The site on this DUF1330 domain-containing protein from Pleosporales poses a mixed chemical problem: a binder must cover greasy side chains on a helical face and neighboring strands while accommodating the polar and charged groups among them. The binder here is a nanobody, numbered sequentially along its chain, as is the target. All structures and binding effects are computed, and none is measured.

Target sequence: MPCLPINYTALAEASKSFDPTTPIYMLNLLKYRPQATYLPEHAALAGEPCTGPDAWHRYVTALGPLLPTGAARFFVGNVVAEAVVPKGESWDVVGINVYPSLDAFRKMVESRQYQEGAMPHRLAALEDFRLVVLDKLEF

Starting nanobody: QVQLAESGGGLVQPGGSLRLSCSASGGSFKIFSMGWYRQAPGKQRELVASIKLDESGTTNYADSVKGRFTISRDNVEKRVYLEMNNLKPEDTAVYYCNAEDMLWFYWGQGTQVTVSS

Computed backbone of the complex, before any changes:
């Protein structure tokens, strides 16, 4: 299934047992649309026609002011090759961002400002998307 | 990783002027824009001014600062300036530099601007 909405129920369940003081690492896998495609109900935000990467940048712009203190980029890379993936699966970018807590991330993505102002750009930009909450294992 | 360094904050009387500076260093991606937000106690961060680092140099200002504040850039040094003139008590806030690349929005640590008698 390509780009699905955020599973808010899964996040809420995880928050019941995950240490609220522990930073989380948010894995992102991005597959851009060639051209951004806004849902009809998001037409007011569509602006001028643009590429998927351009709409992703609109998402970054909208997201920036909503970021909790302590949020930061941990890692980002272009995909060079998929050595082992299911048939037909491919990705453009893999990123990992750190957030100070799961609840800080939840507050951001559950906010009206995110859902109305940022999320439409993310949905328009991406053909496919993965968003996975990790903790960091120390060794 | 993009690192932002801010300077130029301080205490000034109403009607005075200050110049904020911010430089961006590090990172592998082109910085598309830089700018300033501010946050007064008990309020949300609000955009003050932004400037694109492409050939256009397009600027954007909050209505409350138009005509008083000027943002400018040095693309070679990846630096932006905010000239703040005719400062008012309502301009008192922590001023945060920001920068954007294609994939992330970076925040500085903030510099305090205080406008009072």

Most starting contacts come from CDR3 of the nanobody, with support from CDR1 and from framework residues Y37 and W107, which lie against target P65 and G64, respectively. Each variant is built on the best design so far and compared with it.

## Variant 1: D101Q/F105Y

These CDR3 edits are predicted to be strongly deleterious. Binder D101 forms a salt bridge with target R73, and F105 rests on helical G64 and P65. The variant removes the charge, adds a hydroxyl to the ring and yields no reliable pose. Either edit could be responsible.

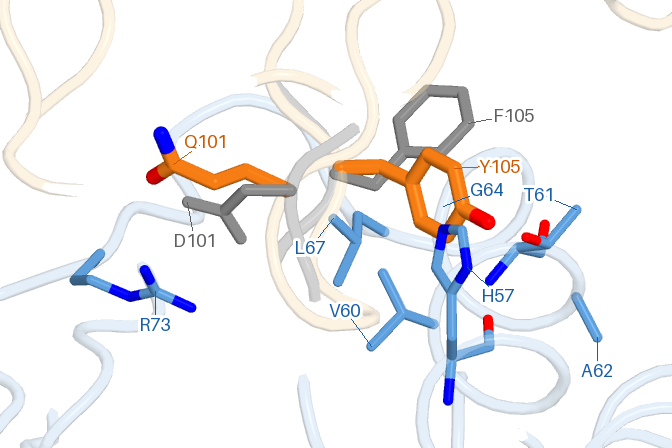
D101Q/F105Y overlaid on the earlier design's pose near target R73 and G64, with old side chains gray, new ones orange and target residues blue. In every panel, a dashed line is a polar contact in that particular model; a bond that most other predictions lack is treated as absent in the text.

## Variant 2: F105R

With F105R alone, computed binding falls sharply. The complex cannot be modelled with confidence, plausibly because target G64 and P65 offer a flat, nonpolar surface that suits a phenyl ring but does little to compensate a charge.

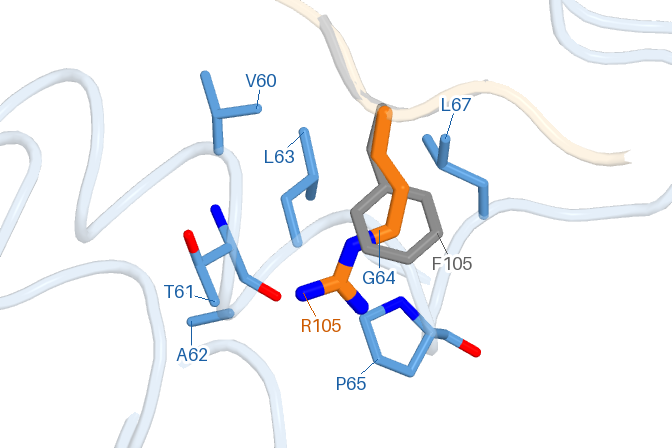
F105R overlaid on the earlier design's pose, beside target T61, G64 and P65.

## Variant 3: E100G/Y106F

This CDR3 pair is predicted to bind far more weakly. Binder E100 hydrogen-bonds to target H57 and T61, and Y106 to R73. The edits remove both polar groups, and glycine may also loosen the loop. No dependable pose remains to distinguish these effects.

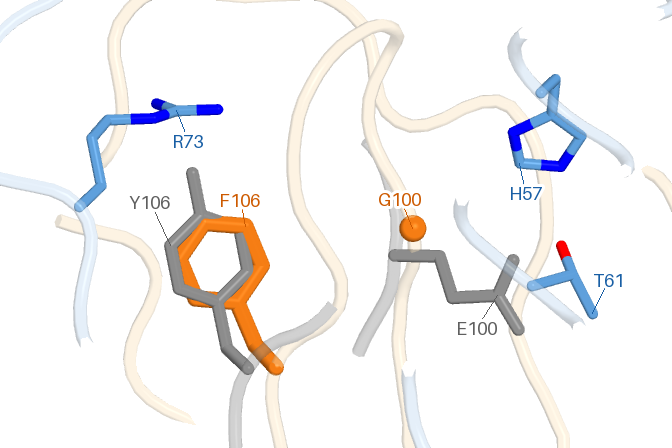
E100G/Y106F with target H57, T61 and R73.

## Variant 4: F32I/E100K

F32I/E100K is predicted to diminish binding greatly. Binder F32, in CDR1, lies against target H57, which E100 also engages. Lysine cannot accept hydrogen bonds as glutamate does, and isoleucine reshapes the neighboring contact, but without a trustworthy pose neither can be singled out.

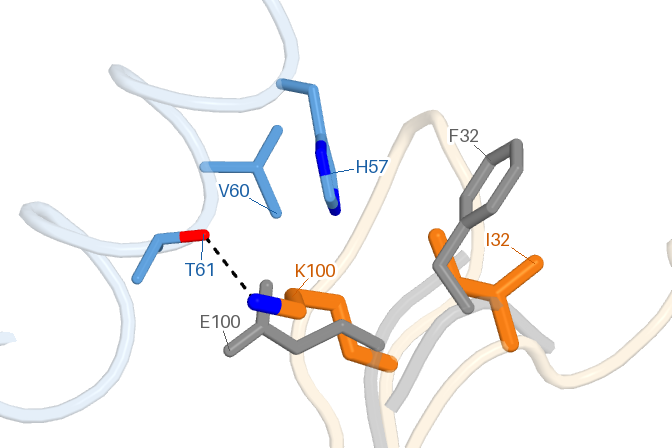
F32I/E100K with target H57, V60 and T61.

## Variant 5: M102Q/L103F

Computed binding rises sharply with these CDR3 edits. Binder M102 and L103 only graze the target. In their place, Q102 hydrogen-bonds to the backbone of target P53, and F103 packs against V76 and V93 on the strands. Framework W107 also gains contact with P65. A polar anchor and fuller hydrophobic packing probably explain the gain, though their shares are unknown. Both edits are carried forward.

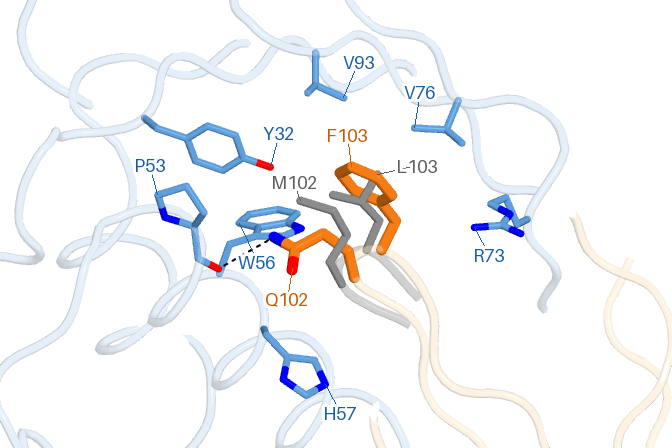
M102Q/L103F with target P53, W56, V76 and V93.

## Variant 6: W104I

W104I, in CDR3, is predicted to be highly deleterious. The binder's tryptophan spans target loop residues L67 and A71 and strand residues A72, R73 and N97. Isoleucine gives no credible pose, suggesting that a small branched side chain cannot cover this broad patch.

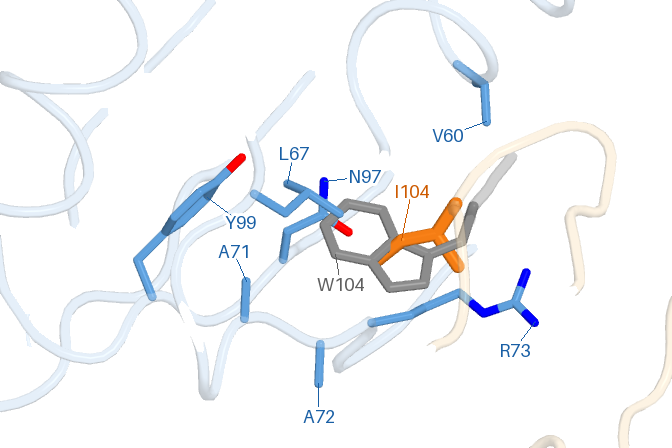
W104I with target L67, A71, A72, R73 and N97.

## Variant 7: F29L/D101R

Predicted binding drops steeply for F29L/D101R. In the best design so far, CDR1 residue F29 lies on target R73 and V76, while D101 pairs with R73. Replacing that salt bridge with two opposed positive charges is a likely reason that no reliable pose emerges, although the edits are not tested separately.

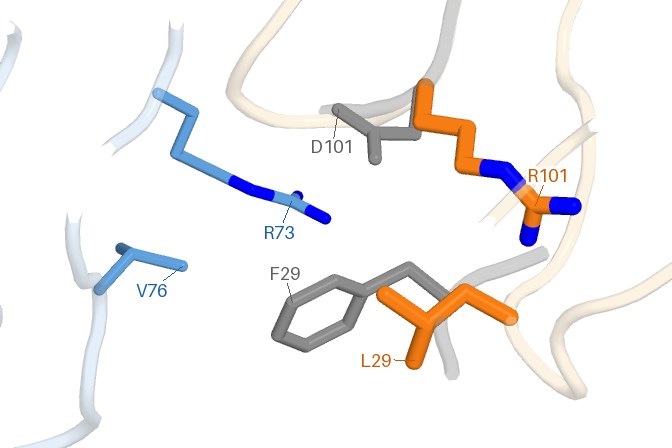
F29L/D101R with target R73 and V76.

## Variant 8: D101S/F105L

This variant is predicted to bind much more weakly, and its placement is uncertain. Serine cannot reproduce the salt bridge to target R73, and leucine offers less surface than F105, which now covers T61 as well as G64 and P65. Either loss could matter.

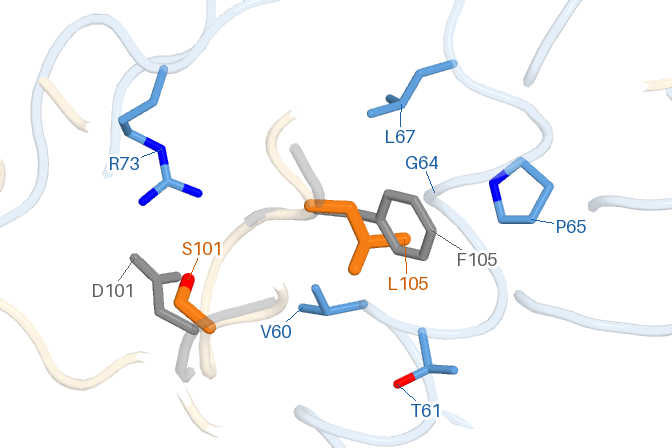
D101S/F105L with target T61, G64, P65 and R73.

## Variant 9: F105M

F105M is predicted to be neutral. Methionine keeps the contacts with target T61, G64 and P65, and binder F103 additionally reaches W56. A flexible nonpolar chain can apparently replace the ring on this helix. With no clear gain, F105 stays.

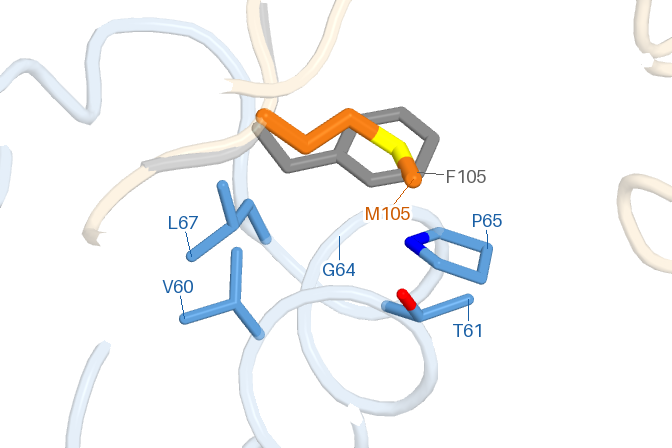
F105M with target T61, G64 and P65.

## Variant 10: F29Y

Computed binding is essentially unchanged by F29Y. Tyrosine lies on target R73 and V76 as phenylalanine does, and its hydroxyl finds no hydrogen-bond partner on the target. The edit is not kept.

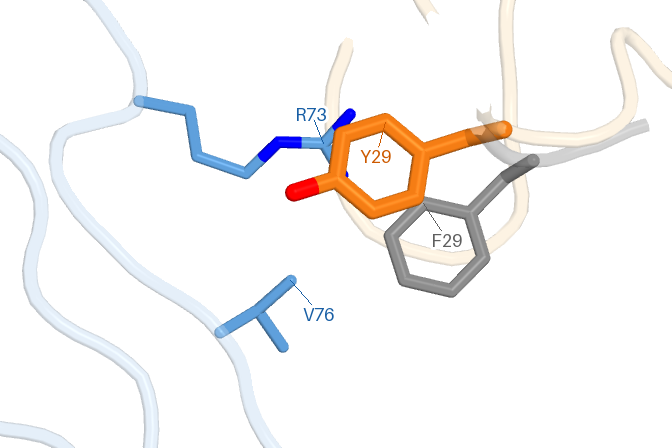
F29Y with target R73 and V76.

## Variant 11: F103L/W104L

The double leucine edit is predicted to diminish binding severely. It removes the rings that cover target V76 and V93 and the patch around L67, leaving no convincing pose. Because the starting design docks with L103, whereas W104I alone disrupts the modelled complex, W104L is the likelier main cause.

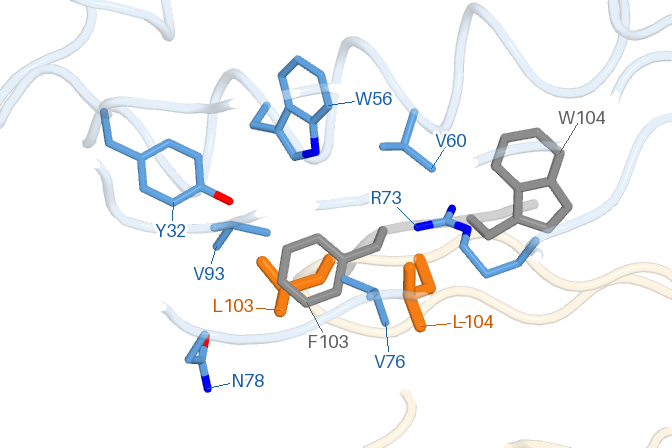
F103L/W104L with target R73, V76 and V93.

## Variant 12: W104F

W104F leaves predicted binding about the same. Phenylalanine retains target L67, A72, R73 and N97 but not A71. Elsewhere in the binder, Q1 gains contact with R73 and W107 loses P65. Set beside the isoleucine and leucine variants, this suggests that a flat aromatic ring matters more than the indole itself. W104 is retained.

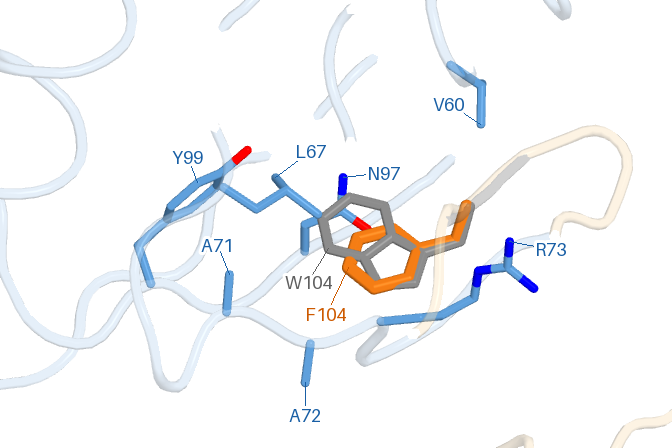
W104F with target L67, A71, A72, R73 and N97.

## Variant 13: F103M

With F103M, computed binding goes down. Methionine keeps target V76 and reaches W56 but loses V93. The rigid phenyl ring probably fills this space between helix and strands better than a thin, flexible chain.

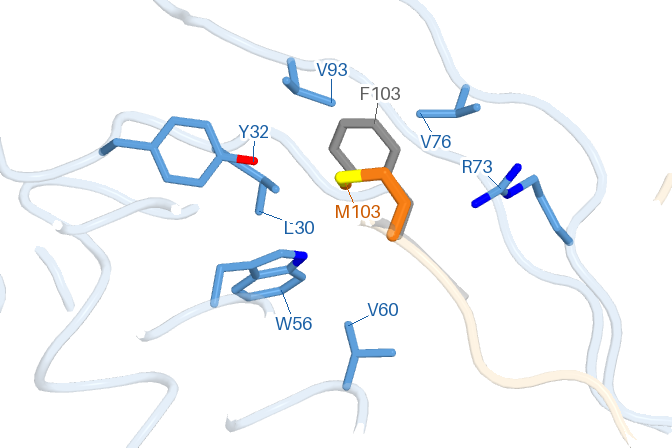
F103M with target W56, V76 and V93.

## Variant 14: Q102P

Q102P is predicted to be deleterious. Proline rests against target H57 but cannot donate the hydrogen bond that glutamine makes to the P53 backbone. That loss may explain the result, along with proline's constraint on the shape of CDR3.

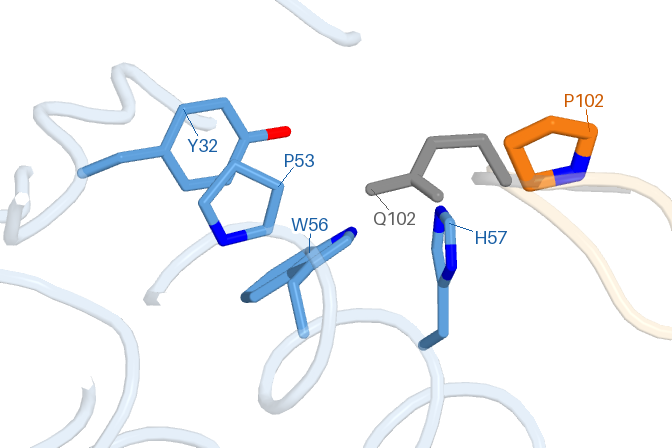
Q102P with target P53 and H57.

## Variant 15: F29L/Y106F

F29L/Y106F is predicted to boost binding, and both edits are carried forward. Binder L29 only brushes target R73 and V76, and F106 gives up the hydrogen bond to R73, while F103 gains packing on W56. These mostly lighter contacts do not readily explain the gain, and neither edit is isolated. The result does point toward E100G and D101R as the main liabilities in variants 3 and 7, although the surrounding sequences differ.

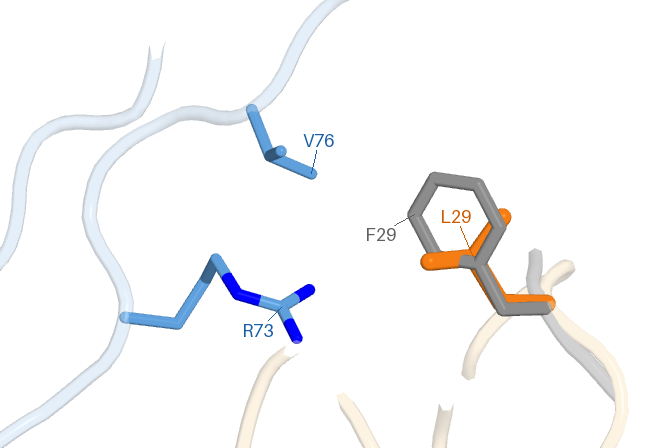
F29L with target R73 and V76.

## Variant 16: Q102Y/F103S

This pair is predicted to bind more weakly. Binder Y102 loses the P53 hydrogen bond and merely skims the surface around target W56 and H57. S103 hydrogen-bonds to R73 but abandons the packing on W56, V76 and V93. The new bond apparently does not repay the combined losses.

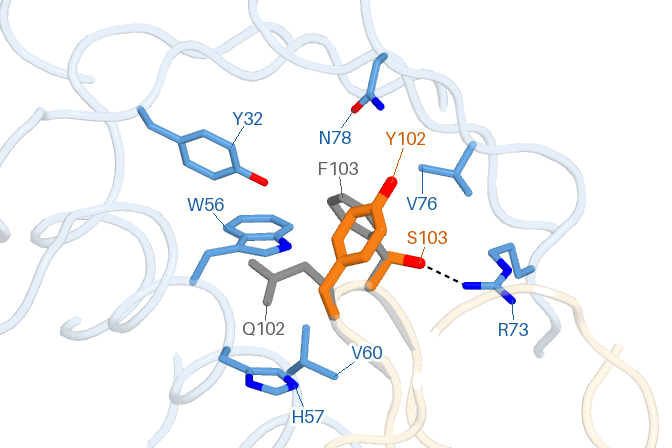
Q102Y/F103S with target W56, H57, R73 and V76.

## Variant 17: F32L

F32L, in CDR1, is predicted to be beneficial and is kept. Leucine packs against target H57 just as phenylalanine does, so the contacts leave the gain unexplained. The smaller side chain may simply fit better where binder E100 meets the same histidine.

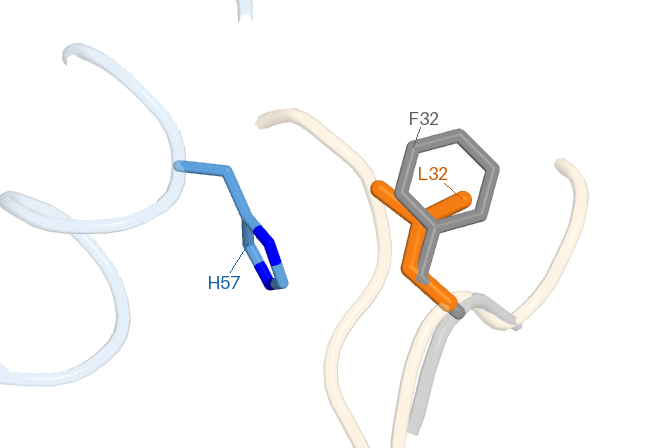
F32L with target H57.

## What the target favors

The best design overall is variant 17, which carries F29L/F32L/M102Q/L103F/Y106F. It has a confidently modelled interface and is predicted to bind far more tightly than the starting nanobody.

Final nanobody: QVQLAESGGGLVQPGGSLRLSCSASGGSLKILSMGWYRQAPGKQRELVASIKLDESGTTNYADSVKGRFTISRDNVEKRVYLEMNNLKPEDTAVYYCNAEDQFWFFWGQGTQVTVSS

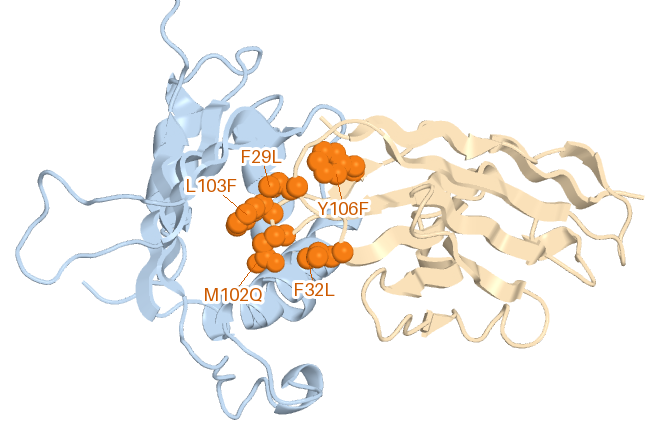
The final complex, with the target pale blue, the binder pale orange and side chains that differ from the start as orange spheres.

The predictions favor a CDR3 with a polar stretch followed by a hydrophobic one. Binder E100 hydrogen-bonds to target H57 and T61, D101 pairs with R73, and Q102 reaches the P53 backbone. Every variant that replaces either acid loses its reliable pose, though each also carries another edit.

In the hydrophobic stretch, the predictions favor phenylalanine at 103 against target W56, V76 and V93, tryptophan or phenylalanine at 104 over L67, A72, R73 and N97, and phenylalanine or methionine at 105 on T61, G64 and P65. Framework Y37 and W107 help cover that helix, and Q1 hydrogen-bonds to the R73 backbone in the final model. At the edges, leucine is favored at 32, as is the pairing of L29 with F106.

The predictions argue against removing or reversing the charges at binder positions 100 and 101, placing proline at 102, giving up the ring at 103 or 104, and putting arginine at 105.